# A helix, an acidic loop and a glycine turn: a nanobody on an MGMT family protein

On one helix of this target sits a glutamine that a single small serine of the binder holds twice, once through the serine's backbone and once through its side chain. Around that glutamine lie the rest of the site: a loop carrying two glutamates, a proline-glycine turn, and a few histidines.

The target is an MGMT family protein from Candidatus Saccharibacteria, and the binder is a nanobody. Every structure here is a model, and every gain, loss or tie is a computed estimate, not a laboratory measurement.

Target sequence: MVNNGNLQQAVYKLMSILPAEKVTTYGDLAVMAGSPGAARIVGGIAHSGPEELPWHRLVNVQGGLAIGYPGGQDAQRQLLAHDGIDCDNQYRVCDFATRRWRPKL

Starting nanobody, numbered straight along the chain: QVQLQESGGGLVQPGGSLRLSCAASGSSVSSSIVGWYRQAPGKQREPVAISASKVYTSYAEPVKGRFTISRDNAQNKVYLQMNSLKPEDTAVYYCWLYDRSLRENSWGQGTQVTVSS

Here is the predicted structure of the unmutated complex.
Amino acid sequence: MVNNGNLQQAVYKLMSILPAEKVTTYGDLAVMAGSPGAARIVGGIAHSGPEELPWHRLVNVQGGLAIGYPGGQDAQRQLLAHDGIDCDNQYRVCDFATRRWRPKL
Amino acid sequence: QVQLQESGGGLVQPGGSLRLSCAASGSSVSSSIVGWYRQAPGKQREPVAISASKVYTSYAEPVKGRFTISRDNAQNKVYLQMNSLKPEDTAVYYCWLYDRSLRENSWGQGTQVTVSS
């Protein structure tokens, strides 16, 4: 079982290699980091994570944007649009199945 | 308590320029996420410019190339330079700051920008 320090480092590394046109989910990061079921802890890691990592591309399992994102979901949507990732008016990533990063899921 | 005060709004002709200023207290601009939002009559408030980090500055599509967000960390201020203004830029403009330590959003009271001949 990965402890929180090892989980944090794994999450930071995964976010650093997330492809530019892709998003990932809290649950997917938890699985890839070796701690399935730790999606809530991943959310906490994102809150305090280095600002240079693409936290705006972290979404829920339905492709939904974070309700508590800094500045609101419109801010997250604008940041995603800067990366070429469109979202709909219900704050979900368009073409989510295609956008979802799947290196081994 | 974080407080934000906008200034620099006004009436300007199409093609003109304005520089909005936002003075912050109770939080440090240098360690915060900052931005500008606007609300046109009958519309929802929308982000215009976001300075999320040194590598993530984003602009709403209608303002790209015309508006520039910047910071003065020494004076704890945020600016929005607005060039080539159009009537559709008419709105109340709000300074926004997210304090990373407090995990709180703060908003100014807004400054009116009116672009009309």

The glutamine is the target's Q78, and the serine is the binder's S58, in CDR2. Nearby, CDR2 also reaches the target's E51, E52, P54 and H56. CDR3 covers the P70–G71 turn and sends R100 to E51 and R103 to H47 and S48. Each round tests substitutions on the working design, meaning the best one so far.

## The G71 turn and the Q78 helix

Does Y59V + N105R likely improve, impair or maintain binding? It likely impairs it, with a large predicted loss, so the starting design stays the working design. There, N105 in CDR3 hydrogen-bonds to the backbone of the target's G71, while Y59 in CDR2 only grazes Q78. The model settles on no reliable placement for the pair. Arginine is much bulkier than asparagine and charged, which may not suit the turn, but the two substitutions can't be separated.

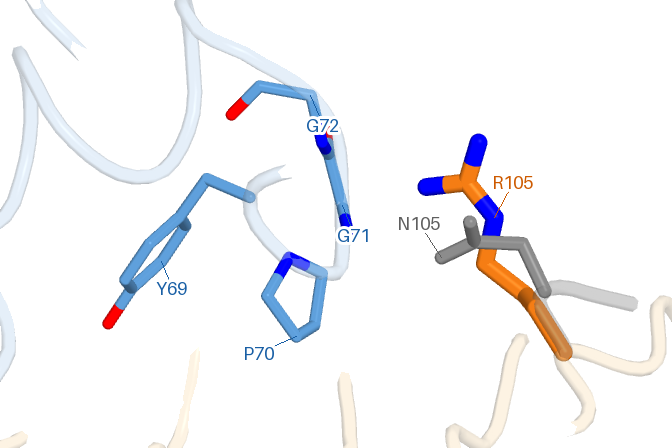
N105R beside the target's Y69, P70, G71 and G72, with the old side chain in gray, the new one in orange and the target's residues in blue. These views use one predicted model apiece and draw its polar contacts as dashes; some don't hold up in repeat predictions, and the text doesn't count them.

Would S58H improve the nanobody's affinity for the target? No, affinity is predicted to drop, and by a lot; S58 stays. This serine makes both bonds to Q78 and also touches L79 and H82. With histidine the model gives no dependable pose, perhaps because the bulky ring doesn't fit where a small side chain sat.

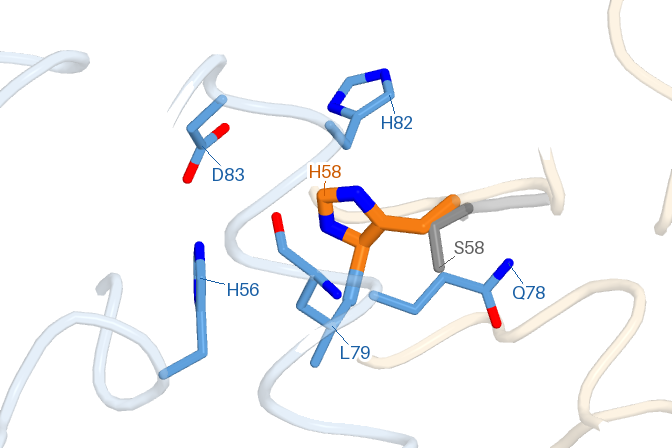
S58H beside the target's H56, Q78, L79, H82 and D83.

Does Y56I + Y98M leave the target bound more firmly than the working design does? No, much less firmly, by prediction, and neither substitution is kept. Y56 in CDR2 rests against the target's P54 and H56, and Y98 in CDR3 against P70. Both lose an aromatic ring and a hydroxyl, a plausible reason for the drop, though the model offers no trustworthy pose to show which loss matters more.

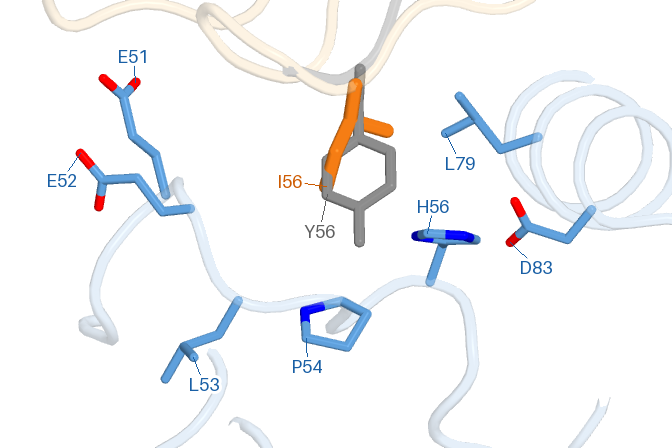
Y56I beside the target's E51, E52, L53, P54, H56, L79 and D83.

Is the effect of N105D on binding increased, decreased or unchanged? Decreased, the prediction says, and sharply, so N105 remains. Aspartate is nearly the same size as asparagine, yet its bond to the G71 backbone is gone and only a faint touch is left. Y37 also loses its contact with G71, and R103 its bond to S48. New contacts from S53 and Y56 to the E51–L53 stretch don't make up for this. The likely problem is the swap of a neutral amide for a negative charge.

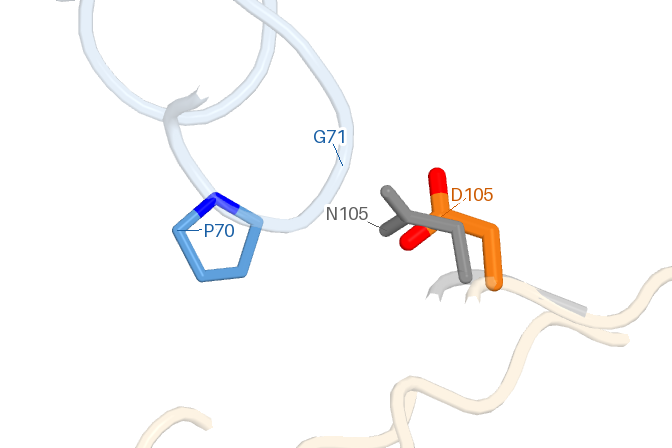
N105D beside the target's P70 and G71.

## The E51 loop and the helix face beside it

Is I50Y + R100K affinity-enhancing, affinity-reducing or affinity-neutral? Affinity-reducing, and strongly so in the model; the working design is unchanged. I50 in CDR2 lies on the target's A75 and Q78, while R100 forms a salt bridge with E51. Lysine keeps the positive charge, so charge alone doesn't explain the result. Tyrosine may be too large for the isoleucine's place, but no clear pose emerges to confirm it.

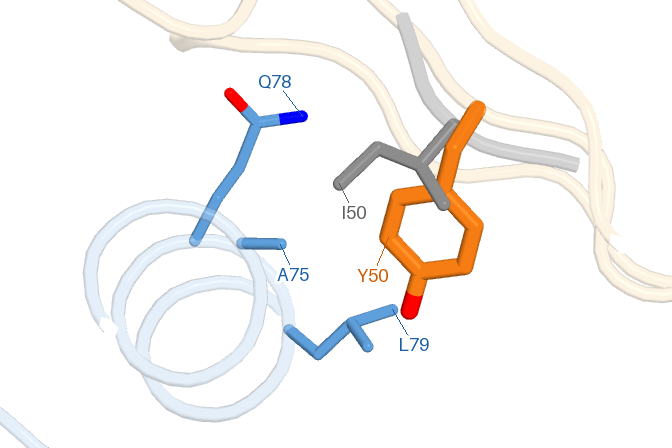
I50Y, laid onto the earlier design's pose, beside the target's A75, Q78 and L79.

Is T57I + Y98H enhancing, neutral or detrimental for the interface? Detrimental, with a large predicted loss, and the pair is dropped. Locally little seems wrong: I57 gains a backbone hydrogen bond to the target's H82, and H98 still touches P70. The damage shows at G71, where N105 loses its hydrogen bond and Y37 its contact. Histidine's smaller ring may support the turn less well than tyrosine's, though T57I could share the blame.

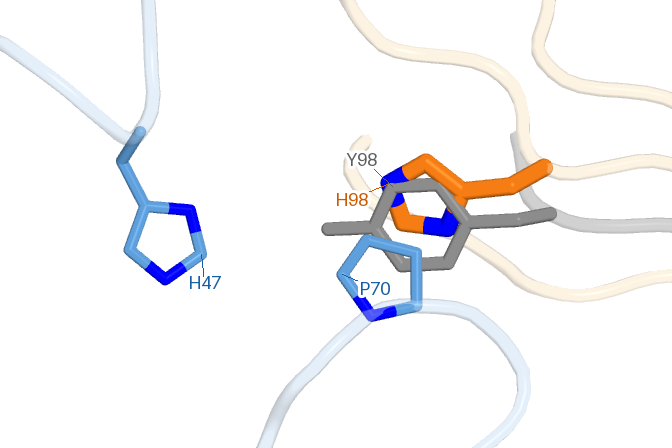
Y98H beside the target's H47 and P70.

Does S53D + R100Y likely improve, impair or maintain binding? It likely impairs it, again by a wide margin, and S53 and R100 stay. S53 sits against E51, as does R100. In the variant the whole nanobody shifts to a different pose: D53 has no lasting contact, and Y100 lies on G71 and A75. An aspartate near E51 sets two negative charges close together, while the positive partner is gone, which probably explains much of the loss.

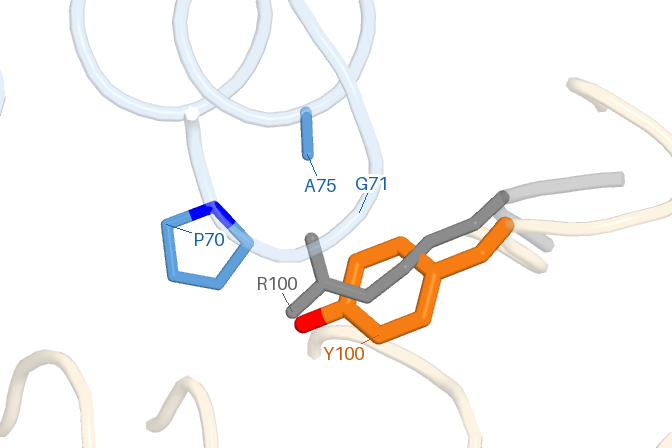
R100Y, with the old binder laid onto the new pose, beside the target's P70, G71 and A75.

Would S58E improve the nanobody's affinity? No, affinity is predicted to fall steeply, and serine holds its place. As with histidine here, the model finds no convincing arrangement. Glutamate is longer than serine and charged, so it probably can't replace the compact double hold on Q78.

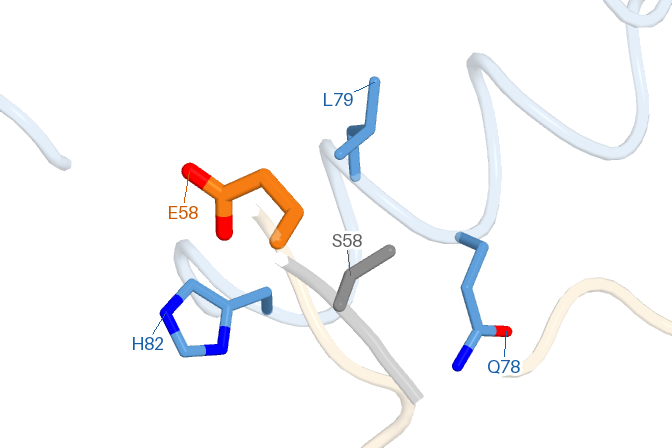
S58E beside the target's Q78, L79 and H82.

Does S53P + S58T leave the target bound more firmly than the working design does? Yes, more firmly, by prediction, and both substitutions are carried forward. T58 keeps both hydrogen bonds to Q78 and the contacts with L79 and H82. P53 touches E51 only lightly, while V55 now reaches it; I33 loses its contact with P70. Threonine is still small and keeps the hydroxyl, which fits the result, but the share owed to each substitution is unknown.

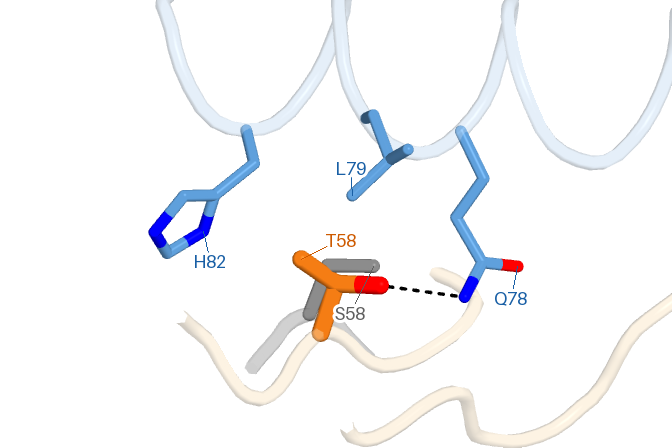
S58T beside the target's Q78, L79 and H82.

## The E51–Y69 edge and the H47 end

Is the effect of I33R + E104K on binding increased, decreased or unchanged? Increased, in the model's estimate, so both join the working design. I33, in CDR1, had no steady partner. R33 forms a salt bridge with the target's E51 and a hydrogen bond to Y69. Residue 104 has no steady contact before or after, so the contacts point to R33, whose positive charge suits an acidic neighbor. Even so, the two were not tested apart.

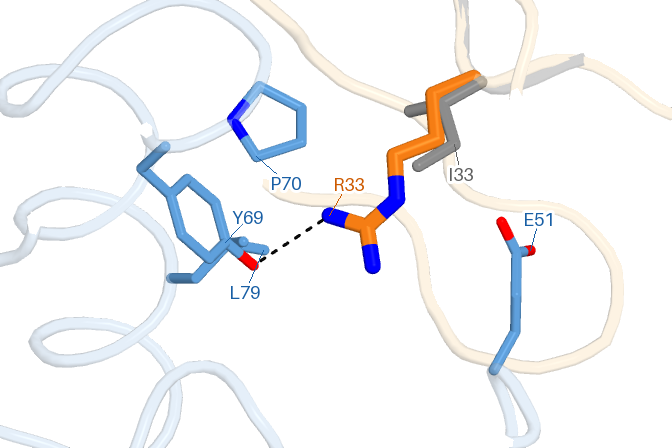
I33R beside the target's E51, Y69, P70 and L79.

Is P53L + R103E affinity-enhancing, affinity-reducing or affinity-neutral? Affinity-neutral, as predicted, and with no gain the working design stays as it is. L53 grazes E51 just as P53 did. E103 keeps a hydrogen bond and close contact with the target's H47 but gives up the bond to S48, and V55 loses E51. A polar side chain at 103 seems able to serve H47 with either charge.

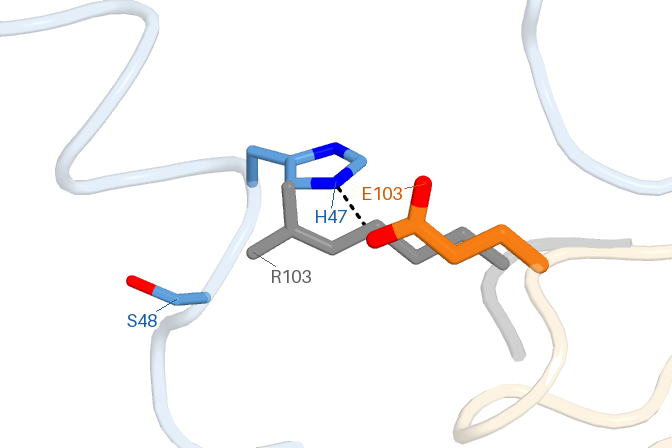
R103E beside the target's H47 and S48.

## The E52–H56 loop and the far end of the helix

Is Y56Q + T58Q enhancing, neutral or detrimental for the interface? Detrimental, by a large computed margin, so Y56 and T58 stay. In the working design Y56 now lies against the target's L79, and T58 holds Q78. Glutamine is polar but has no ring for position 56, and it is longer than threonine at 58. Either could be at fault, and the model yields no firm pose to decide.

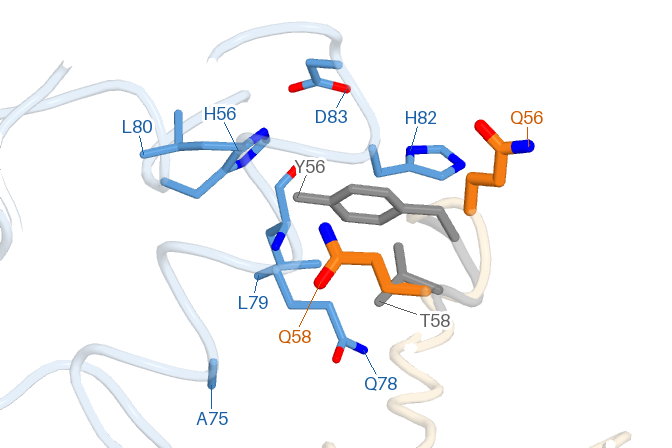
Y56Q and T58Q, laid onto the earlier design's pose, beside the target's H56, A75, Q78, L79, L80, H82 and D83.

Does V55F likely improve, impair or maintain binding? It likely improves it, and F55 is carried forward. V55 touched E51 and E52; F55 leaves E51 but spreads over E52, P54, H56 and L79. Y56 also gains a hydrogen bond to the target's D83, and R100 a contact with S48. Since this substitution stands alone, the predicted gain is its own, probably from the larger aromatic surface.

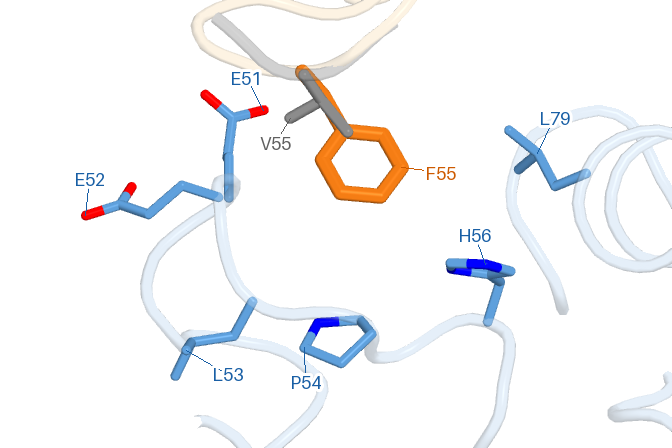
V55F beside the target's E51, E52, L53, P54, H56 and L79.

Would F55I + Y98F improve the nanobody's affinity? No, affinity is predicted to drop, and F55 and Y98 remain. I55 goes back to touching only E51 and E52, much as valine did, while F98 still rests on P70. R100 and R103 each lose a contact with S48. The smaller, non-aromatic side chain at 55 is the likelier cause, though Y98F can't be cleared.

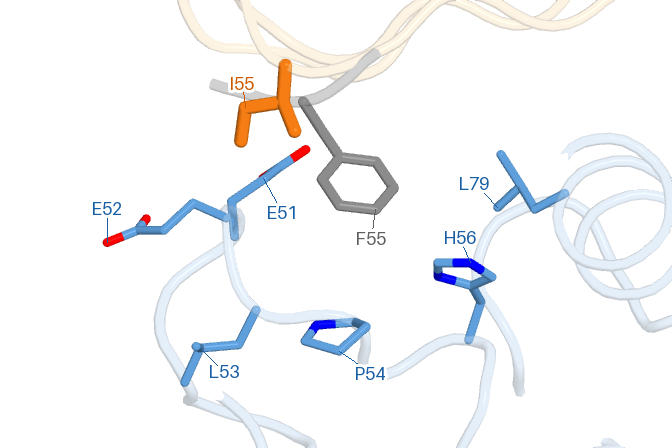
F55I beside the target's E51, E52, L53, P54, H56 and L79.

Does Y59T leave the target bound more firmly than the working design does? No, less firmly, by prediction, so Y59 is kept. Its own light touch on Q78 is the same with threonine. The losses are next door: F55 leaves L79, and Y56 loses its hydrogen bonds to the target's H56 and D83. The large tyrosine may help to steady its CDR2 neighbors.

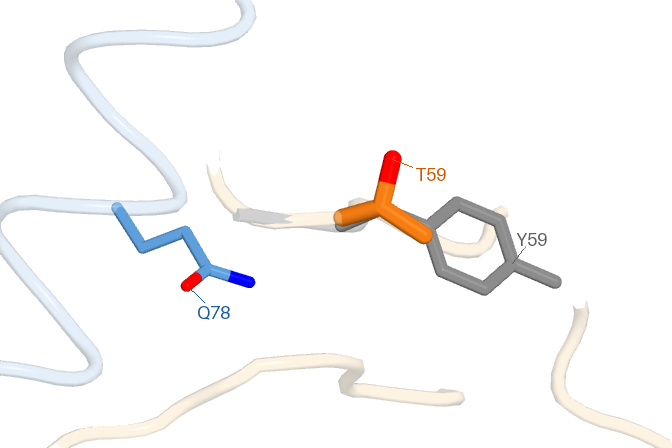
Y59T beside the target's Q78.

Is the effect of Y56H + T58I on binding increased, decreased or unchanged? Decreased, according to the model, and neither is kept. The binder's new histidine at 56 bonds to the target's H82 but no longer to H56 or D83. I58 still touches Q78, L79 and H82, yet both hydrogen bonds to Q78 are gone. A60 loses its backbone bond to Q78 while P47 gains one. Isoleucine's side chain can't hydrogen-bond, which likely accounts for part of the loss.

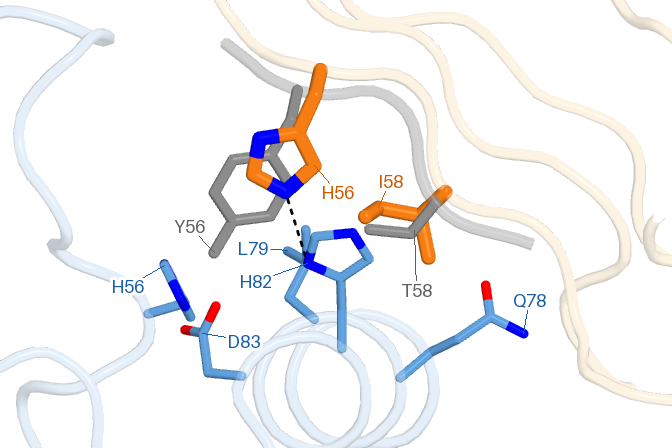
Y56H and T58I beside the target's H56, Q78, L79, H82 and D83.

## From Q78 across to P70

Is T58K + W96Y affinity-enhancing, affinity-reducing or affinity-neutral? Affinity-reducing, and heavily so by prediction; both original residues stay. W96 in CDR3 covers the target's P70 and G71, and T58 holds Q78. Lysine is long and charged where a small side chain sat, and tyrosine offers less surface than tryptophan. Without a reliable pose, their shares can't be told apart.

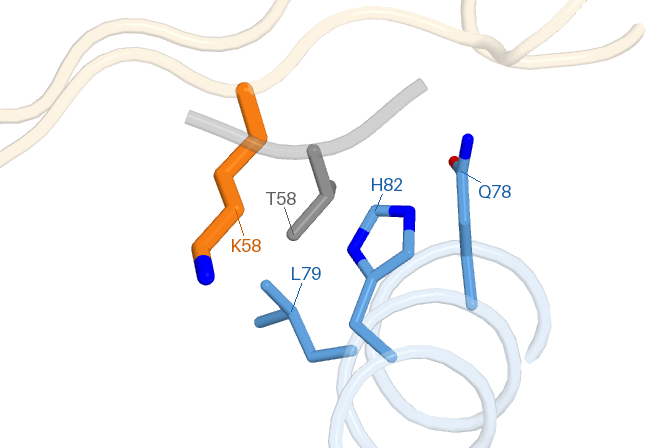
T58K beside the target's Q78, L79 and H82.

Is R33H enhancing, neutral or detrimental for the interface? Neutral, the model estimates, so R33 stays in the working design. R33 bonds to Y69 here and touches P70; H33 bonds to E51 instead and keeps P70. One polar contact seems to stand in for another.

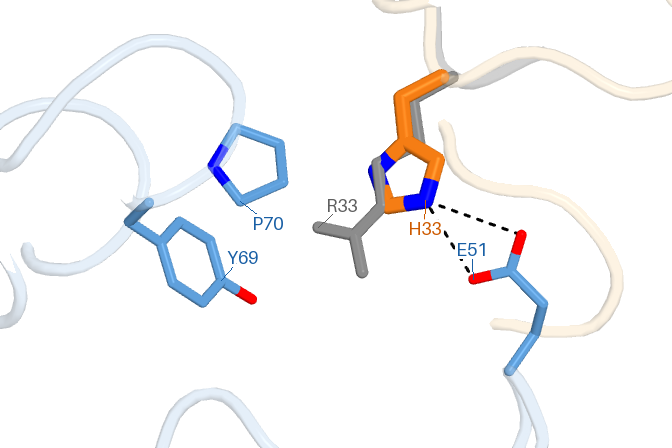
R33H beside the target's E51, Y69 and P70.

Does Y59R + Y98H likely improve, impair or maintain binding? It likely impairs it, by a large margin, and the working design stands. Y59 brushes Q78 and Y98 rests on P70. Both substitutions remove a tyrosine, which may cost shape and support on both sides of the site, but no dependable pose shows how.

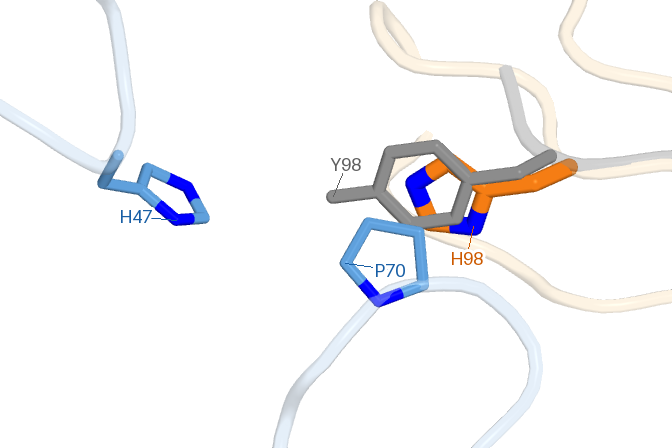
Y98H beside the target's H47 and P70.

## The whole interface

The best design overall is the one that took on V55F. It also carries S53P, S58T, I33R and E104K, and is predicted to bind far better than the starting nanobody.

Final nanobody: QVQLQESGGGLVQPGGSLRLSCAASGSSVSSSRVGWYRQAPGKQREPVAISAPKFYTTYAEPVKGRFTISRDNAQNKVYLQMNSLKPEDTAVYYCWLYDRSLRKNSWGQGTQVTVSS

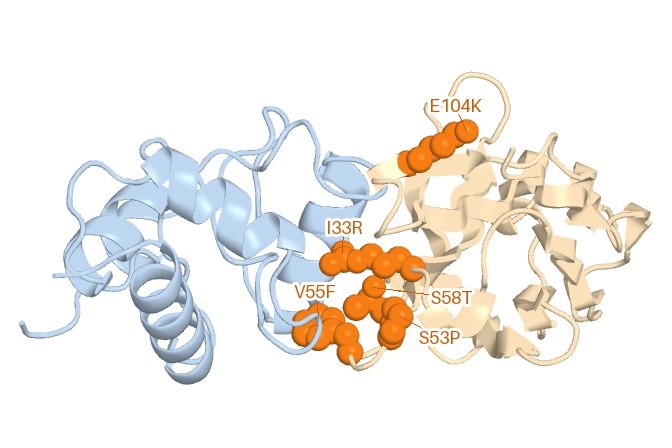
The whole final complex, with the target in pale blue, the binder in pale orange and the side chains that differ from the start as orange spheres.

## What this target wants from a binder

The predictions favor a small hydroxyl side chain at position 58, against Q78. Threonine came in with a gain, though alongside S53P. Histidine and glutamate each fail alone, and glutamine, lysine and isoleucine all appear in losing pairs.

At 55 they favor a broad aromatic side chain over E52, P54, H56 and L79; phenylalanine beats valine on its own. Tyrosine looks best at 56, since isoleucine, glutamine and histidine all sit in weaker pairs. Y59 deserves keeping despite its faint contact, because threonine alone costs affinity.

At the G71 turn, N105 should stay a neutral amide: aspartate alone is a large loss. W96 and Y98 are best left aromatic, and Y98 best left as tyrosine, although neither was tested alone.

Near E51, a positive or polar residue at 33 is favored, with arginine and histidine about equal. Keeping R100 seems prudent, and an added negative charge at 53 looks risky, but both lessons come from paired substitutions. Position 103 is more forgiving, with arginine and glutamate both able to meet H47.